# Side-chain replacements in a minibinder against a NO VEIN C-terminal domain-containing protein

The target is a Protein NO VEIN C-terminal domain-containing protein from Bacillales, and the sequence shown may be a single domain of it.

Target sequence: MPVNNRNLRKPDAFLMNEDTVNQAVASFLISKGFDCETPLTGRQHGVDVKAKKNNVSIYVESKGSRKNSAADDEVFDQGQLVNHMAKQIYTLMKYEAANSEWDNIYILANPDIERIRIEYNKVKNTVQKLQFVCMWVQSDNTVIVENPKSMDNLLFDLGIL

Starting 79-residue minibinder: DDDFFDDDFEDDENFAKNVLALAKARIKLKEIGSKNYKKKIAKLLDRFEEEGYDVDSLIDYIIEMLEEEIEEIEEEEEQ

Predicted starting complex, target first:
């Protein structure tokens, strides 16, 4: 169940909902020359952000540190953060399996919050072996990219790195 | 009843463990050189959903699938 940020042993440095993560990632990709589809209103079916440049498609699954409808300083508890990241991985595996004919890039996007970093570090080896990329949204909405080393040249050529 | 898209059904610790097991199966298929790993994983993910997100019901299937792929690849390498 959600908790108040002020009651955490170490409060999150900032609060960010999923819609804001999606907007930051979409803006970042647009600034790098990608064509982005805007997510539908309300709950979205399919990917959170889909972008395309040249013959490469990017699929992004985002989670925030709090619900879009959160009040006050409510944030997800640690168990929710674990399950949200598992849901991101699962959903990206589904998209990858459905697009077996194409070389696409699959991205997990999250606020750059220590509590989320802790959970990512536990599954980082698995995420990198899946060849999935992470985007970390900063408090000023800038994006840091964390990718498997084998993808450096591809991402550089796309303008992402 | 309302469907909690992000809530109760998917928030237990078993879901996260099951997803990581599926991810490891997909990784293993690729590491051993399976040519059709994406199609095999697509079937596995569909069955995972049909079984209510419970990988334990699929363990025998996963093991058999991996064993068959490993044996086929090893036979090809011995030629």
């Amino acid at each position: 169940m959600p908790v108040n940020n002020r009651n955490l042993r170490k409060p999150d440095a900032f609060l960010m909902n999923e819609d804001t993560v999606n907007q930051a990632v979409a803006s970042f990709l647009i600034s790098k020359g990608f064509d982005c589809e805007t997510p539908l209103t309300g709950r979205q079916h399919g990917v959170d952000v889909k972008a395309k440049k040249n013959n490469v498609s990017i699929y992004v699954e985002s989670k925030g540190s709090r619900k879009n409808s959160a009040a006050d300083d409510e944030v997800f508890d640690q168990g929710q953060l674990v399950n949200h990241m598992a849901k991101q991985i699962y959903t990206l595996m589904k998209y990858e399996a459905a697009n077996s004919e194409w070389d696409n890039i699959y991205i997990l996007a999250n606020p750059d919050i220590e509590r989320i970093r802790i959970e990512y570090n536990k599954v980082k080896n698995t995420v990198q072996k899946l060849q999935f990329v992470c985007m970390w949204v900063q408090s000023d909405n800038t994006v840091i990219v964390e990718n498997p080393k084998s993808m450096d040249n591809l991402l550089f050529d796309l303008g992402i790195l | 009843d309302d469907d909690f898209f992000d809530d109760d059904f998917e928030d237990d610790e078993n879901f996260a463990k099951n997803v990581l097991a599926l991810a490891k199966a997909r990784i293993k298929l690729k590491e051993i050189g399976s040519k059709n790993y994406k199609k095999k994983i697509a079937k596995l993910l569909d069955r995972f959903e049909e079984e209510g997100y419970d990988v334990d019901s699929l363990i025998d299937y996963i093991i058999e699938m991996l064993e068959e792929e490993i044996e086929e690849i090893e036979e090809e390498e011995e030629q």

The site is mostly helical, spanning target Val82 to Ala97 and Val123 to Leu130, with adjoining loops. The binder meets it chiefly through its second and third helices. All structures and outcomes here are computed predictions, untested by experiment. Each variant is built on and compared with the incumbent, the best design so far.

## D7E and D11F

Grafting D7E and D11F onto the starting design leaves its predicted grip about the same. Both sit in helix 1, at the interface's margin. Glu7 loses the aspartate's faint contact with target Lys67, and Phe11, like Asp11, only grazes target Asn83. Neither is kept.

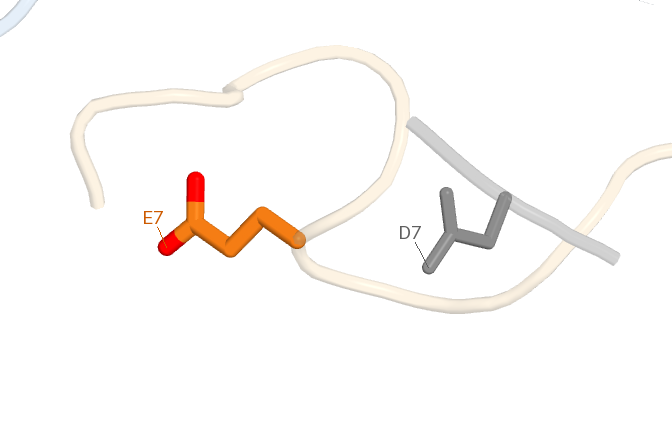
D7E, with the old side chain (gray) overlaid on the new (orange); target residues, blue elsewhere, are too distant to be drawn. Dashes in these pictures mark polar contacts in a single prediction; the text goes by what most predictions agree on, which may be fewer bonds.

## A16Q, A42F and F48W

Relative to the incumbent, A16Q, A42F and F48W make a poorer predicted binder. Gln16 hydrogen-bonds to target Asn83, Phe42 reaches target Ala97 and Ala98, and Trp48 stays against target Tyr90. However, binder Glu49 loses its hydrogen bond to Tyr90, so the added bulk may disturb an existing fit. All are discarded.

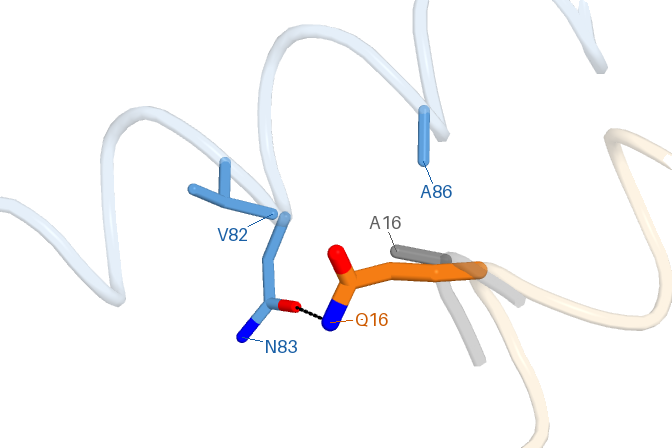
A16Q beside target Val82, Asn83 and Ala86.

## D6S and Y37I

Adding D6S and Y37I should make little difference to binding. Ser6 gives up a marginal contact with target Lys87, and position 37 in helix 3 brushes target Trp102 instead of Glu96. Neither original side chain appears essential, and the incumbent stands.

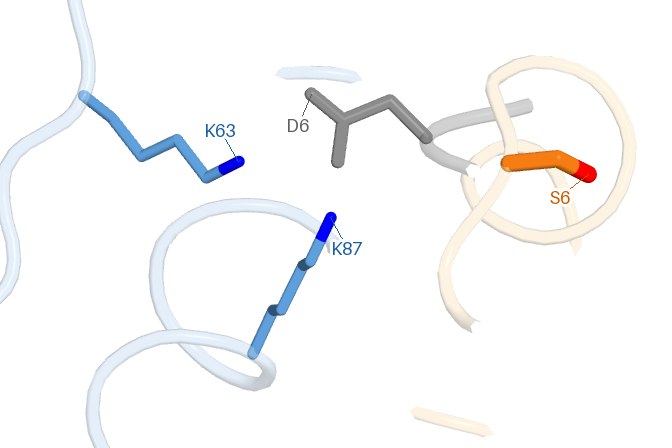
D6S near target Lys63 and Lys87.

## D11Y and A23R

D11Y with A23R seems to hurt predicted binding severely, and the variant cannot be placed reliably. Asp11 is peripheral and earlier tolerated phenylalanine, whereas Ala23 in helix 2 nestles against target Met93 and Leu130. A long, charged arginine probably cannot fit that hydrophobic space. Both are dropped.

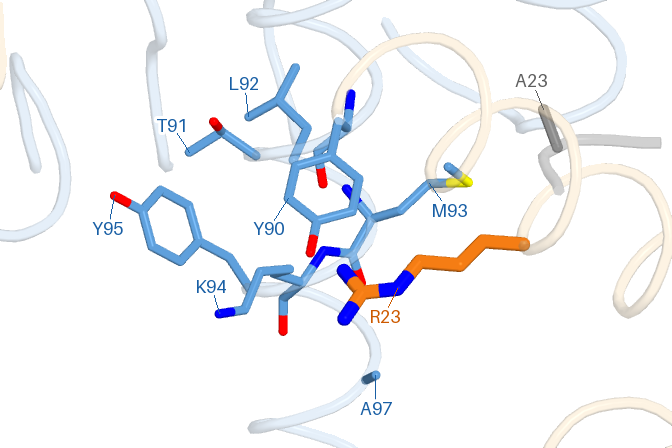
A23R, laid onto the earlier design's pose, with target Tyr90 to Tyr95 and Ala97.

## D1S and R26F

The D1S, R26F variant's affinity is estimated to be higher than the incumbent's. In helix 2, Arg26 formed a salt bridge with target Glu96 and a hydrogen bond to the target Leu130 backbone. Phe26 instead lies against target Met93, Glu96 and Leu130, while binder Lys30 takes over both polar bonds. The ring plausibly adds hydrophobic burial at little polar cost, although Ser1 also gains a backbone hydrogen bond to target Glu18, so credit cannot be assigned. This variant becomes the incumbent.

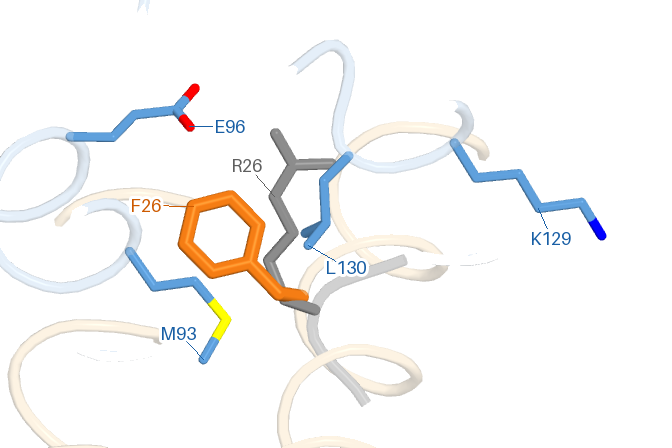
R26F among target Met93, Glu96, Lys129 and Leu130.

## L20N, A23Y and K38I

Modeling suggests that, upon L20N, A23Y and K38I, the binder loses much of its affinity, and no dependable pose emerges. Asn20 puts a polar group where leucine covered target Val123 and Thr126. Tyr23 probably crowds the space alanine occupied, and Ile38 cannot reproduce lysine's hydrogen bonds to the backbone of target Asn99 and Glu101. Any could contribute, and none is retained.

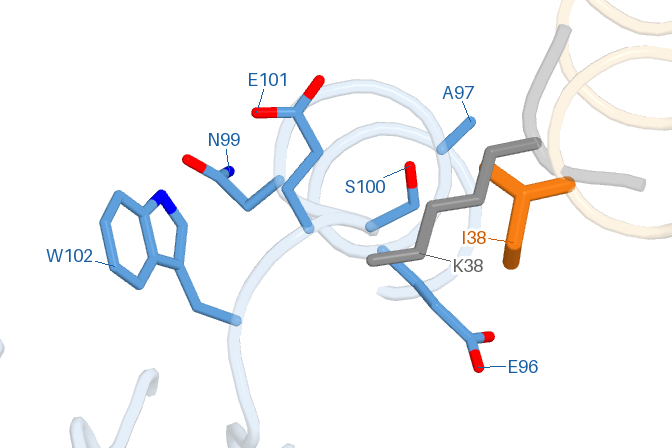
K38I near target Glu96, Ala97 and Asn99 to Trp102.

## L20V and K30E

Grafting L20V and K30E onto the incumbent greatly loosens its modeled grip. The shorter Val20 loses target Thr126 and scarcely reaches Val123. Glu30 replaces the salt bridge to target Glu96 with a like-charge approach, and binder Phe26 loses contact with Glu96 and target Leu130. Repulsion and poorer packing are both plausible causes. The pair is rejected.

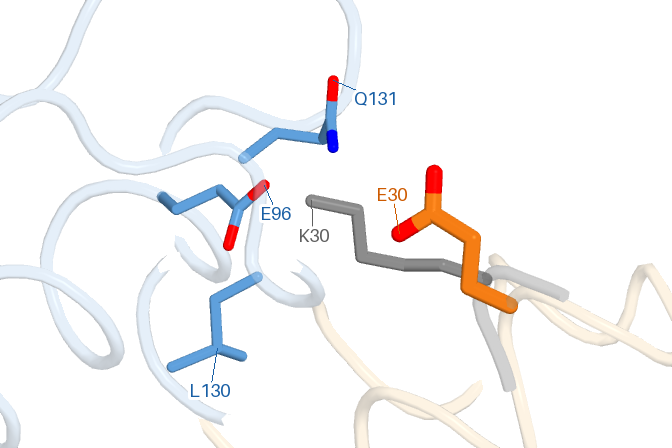
K30E beside target Glu96, Leu130 and Gln131.

## F4M and E49P

Relative to the incumbent, F4M and E49P make a far poorer predicted binder. Met4 loses the phenylalanine's contact with target Thr91. Pro49 forfeits the glutamate's hydrogen bond to target Tyr90 and salt bridge with target Lys94, and may also distort helix 3. Neither is carried forward.

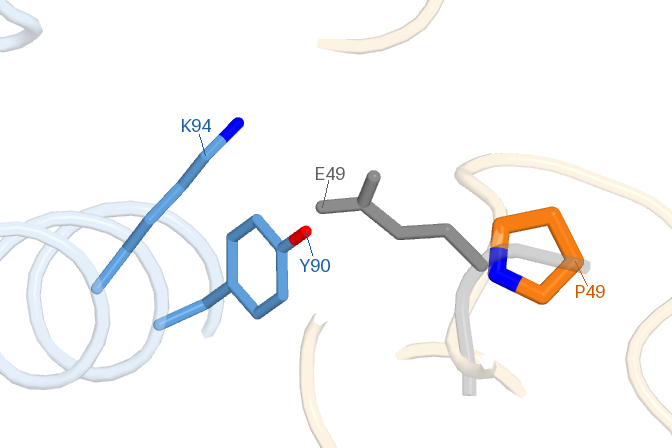
E49P opposite target Tyr90 and Lys94.

## F5L, D7F and L22I

Adding F5L, D7F and L22I should make binding tighter. Leu5 loses the phenylalanine's contact with target Lys87, and position 7 has no stable partner before or after. In helix 2, Ile22 rests against target Met93, whereas leucine met Tyr90. That shift may suit the hydrophobic patch, but the contacts do not clearly explain the gain. All three enter the incumbent.

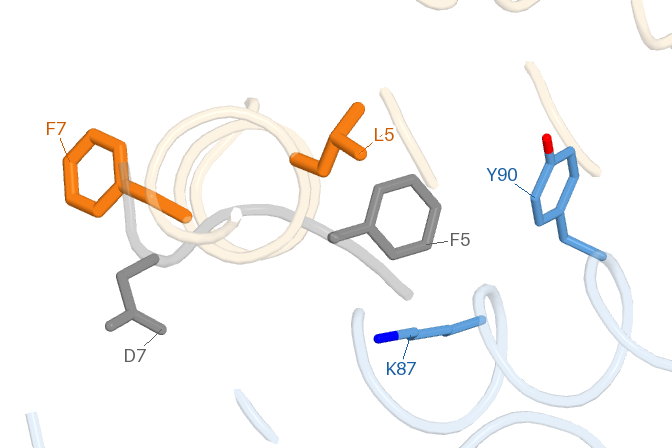
F5L and D7F with target Lys87 and Tyr90.

## D2S and Y37S

D2S with Y37S seems not to matter for predicted binding. Ser2 gains contact with target Thr91, while Ser37 loses the tyrosine's hydrogen bond to target Glu96 and only skims Trp102. That bond is either dispensable or offset by other changes. The incumbent stands.

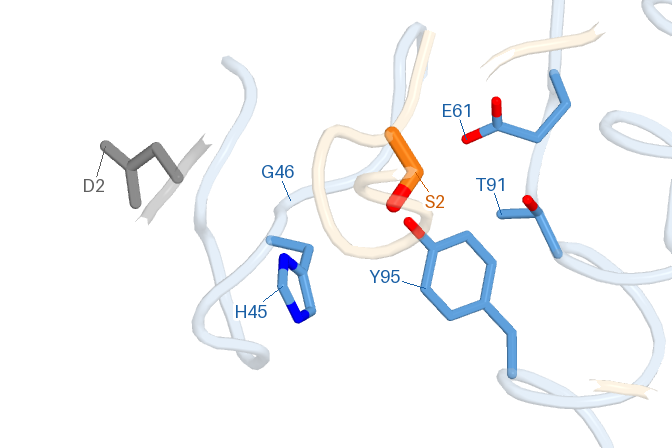
D2S, with the old binder laid onto the new pose, near target His45, Gly46, Glu61, Thr91 and Tyr95.

## D6Y and L45Y

The D6Y, L45Y variant's affinity is estimated to be far below the incumbent's. Tyr6 merely grazes target Lys87. In helix 3, Tyr45 keeps leucine's contacts with target Tyr90, Met93 and Lys94 and adds Ala97, but binder Lys30 and Tyr37 lose their hydrogen bonds to target Leu130 and Glu96, respectively. The large ring may push neighboring parts of the interface apart. Both are discarded.

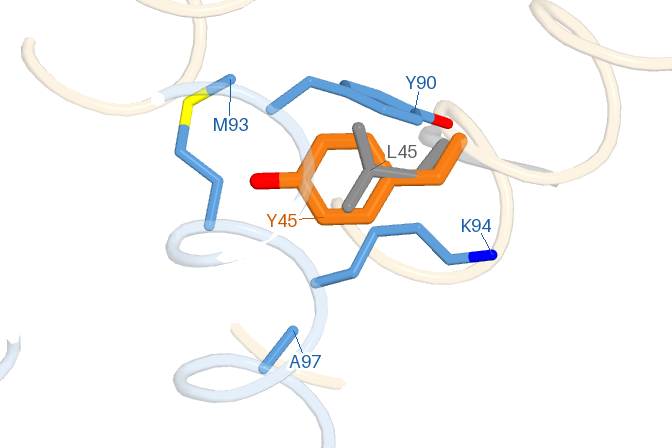
L45Y against target Tyr90, Met93, Lys94 and Ala97.

## E10W and L45I

Modeling suggests that, upon E10W and L45I, the binder retains its affinity. Trp10 keeps a backbone hydrogen bond to target Asn83 and trades a salt bridge with target Lys87 for packing against Lys87 and Tyr90. Ile45 loses target Met93 but still meets Tyr90 and Lys94. Gains and losses may balance, and neither replacement is kept.

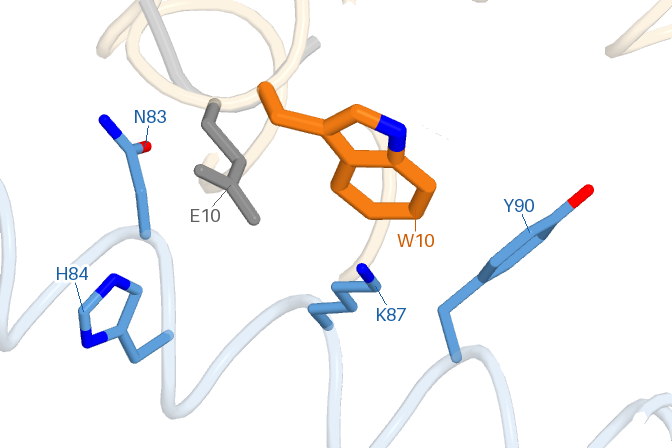
E10W beside target Asn83, His84, Lys87 and Tyr90.

## D2S, L20M and I63A

Grafting D2S, L20M and I63A onto the incumbent leaves its predicted grip essentially unchanged. Ser2 gains a backbone hydrogen bond to target Lys87, and position 63 in helix 4 remains outside the interface. Met20 covers target Val123 and Thr126 as leucine does, suggesting that either long hydrophobic side chain serves. The incumbent stays.

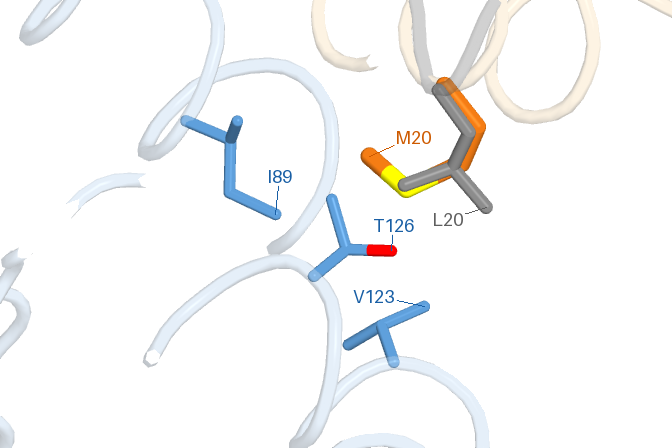
L20M against target Ile89, Val123 and Thr126.

## I27R and A42F

Relative to the incumbent, I27R and A42F make a much poorer predicted binder. Ile27 in helix 2 spans target Thr126, Lys129 and Leu130, but arginine touches only the like-charged Lys129, and binder Ala23 also loses Leu130. Phe42 again reaches target Ala97 and Ala98. Lost hydrophobic packing is a likely cause, though both variants carrying Phe42 fare worse. Neither is retained.

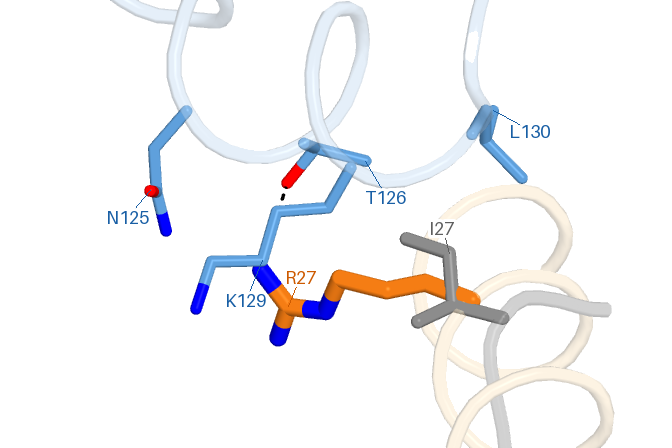
I27R near target Asn125, Thr126, Lys129 and Leu130.

## D6L and L45V

Adding D6L and L45V should leave binding much as it is. Position 6 has no persistent partner either way. Val45, like isoleucine, holds target Tyr90 and Lys94 without Met93, suggesting that this position tolerates a smaller aliphatic group. The incumbent stands.

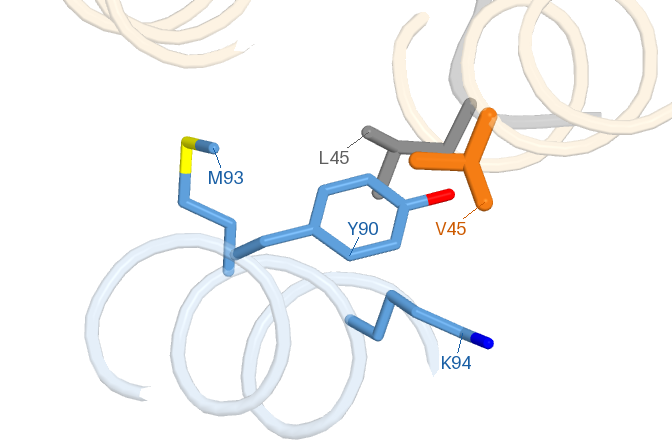
L45V facing target Tyr90, Met93 and Lys94.

## D6A, F26K and K38I

Together, D6A, F26K and K38I seem to hurt predicted binding. Position 6 remains clear of the target. Lys26 forms a salt bridge with target Glu96 but gives up Met93, and binder Lys30 loses both polar bonds, so the new bridge apparently just displaces another. Ile38 touches target Ala97 and Ser100 but lacks lysine's hydrogen bonds to the loop backbone. All are dropped.

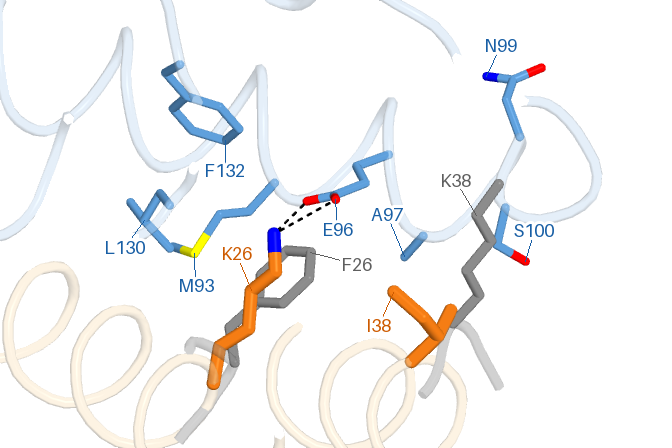
K38I and F26K with target Met93, Glu96, Ala97, Asn99, Ser100, Leu130 and Phe132.

## The final design

The best design carries D1S, F5L, D7F, L22I and R26F. It is predicted to bind better than the starting design, with a confidently modeled interface.

Final sequence: SDDFLDFDFEDDENFAKNVLAIAKAFIKLKEIGSKNYKKKIAKLLDRFEEEGYDVDSLIDYIIEMLEEEIEEIEEEEEQ

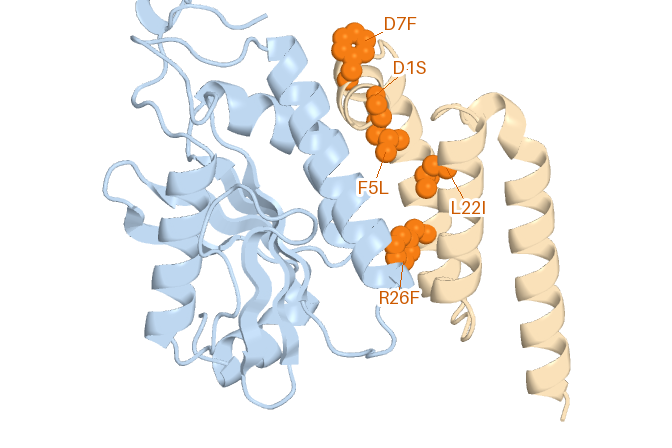
The final complex, with the target pale blue, the binder pale orange and side chains that differ from the start as orange spheres.

## What the target wants from a binder

Because replacements come in groups, individual preferences are inferences. The predictions favor a hydrophobic face on binder helix 2. Phe15 and Val19 cover the area around target Ala86, and position 20 suits leucine or methionine against target Val123 and Thr126. Around target Met93 and Leu130, the favored arrangement is Ile22, a small Ala23, an aromatic Phe26 and an aliphatic Ile27.

In binder helix 3, leucine, isoleucine or valine at 45, together with Phe48, suits target Tyr90. The favored polar partners are binder Lys30 for target Glu96, Lys38 for the target's Asn99 to Glu101 backbone, and Glu49 for target Tyr90 and Lys94. Binder position 37 and much of helix 1 appear permissive.

The predictions argue against bulk at binder position 23, large rings at 42 or 45, short or polar side chains at 20, positive charge at 26 or 27, negative charge at 30, and proline at 49. Added contacts appear to bring no benefit when they displace these interactions.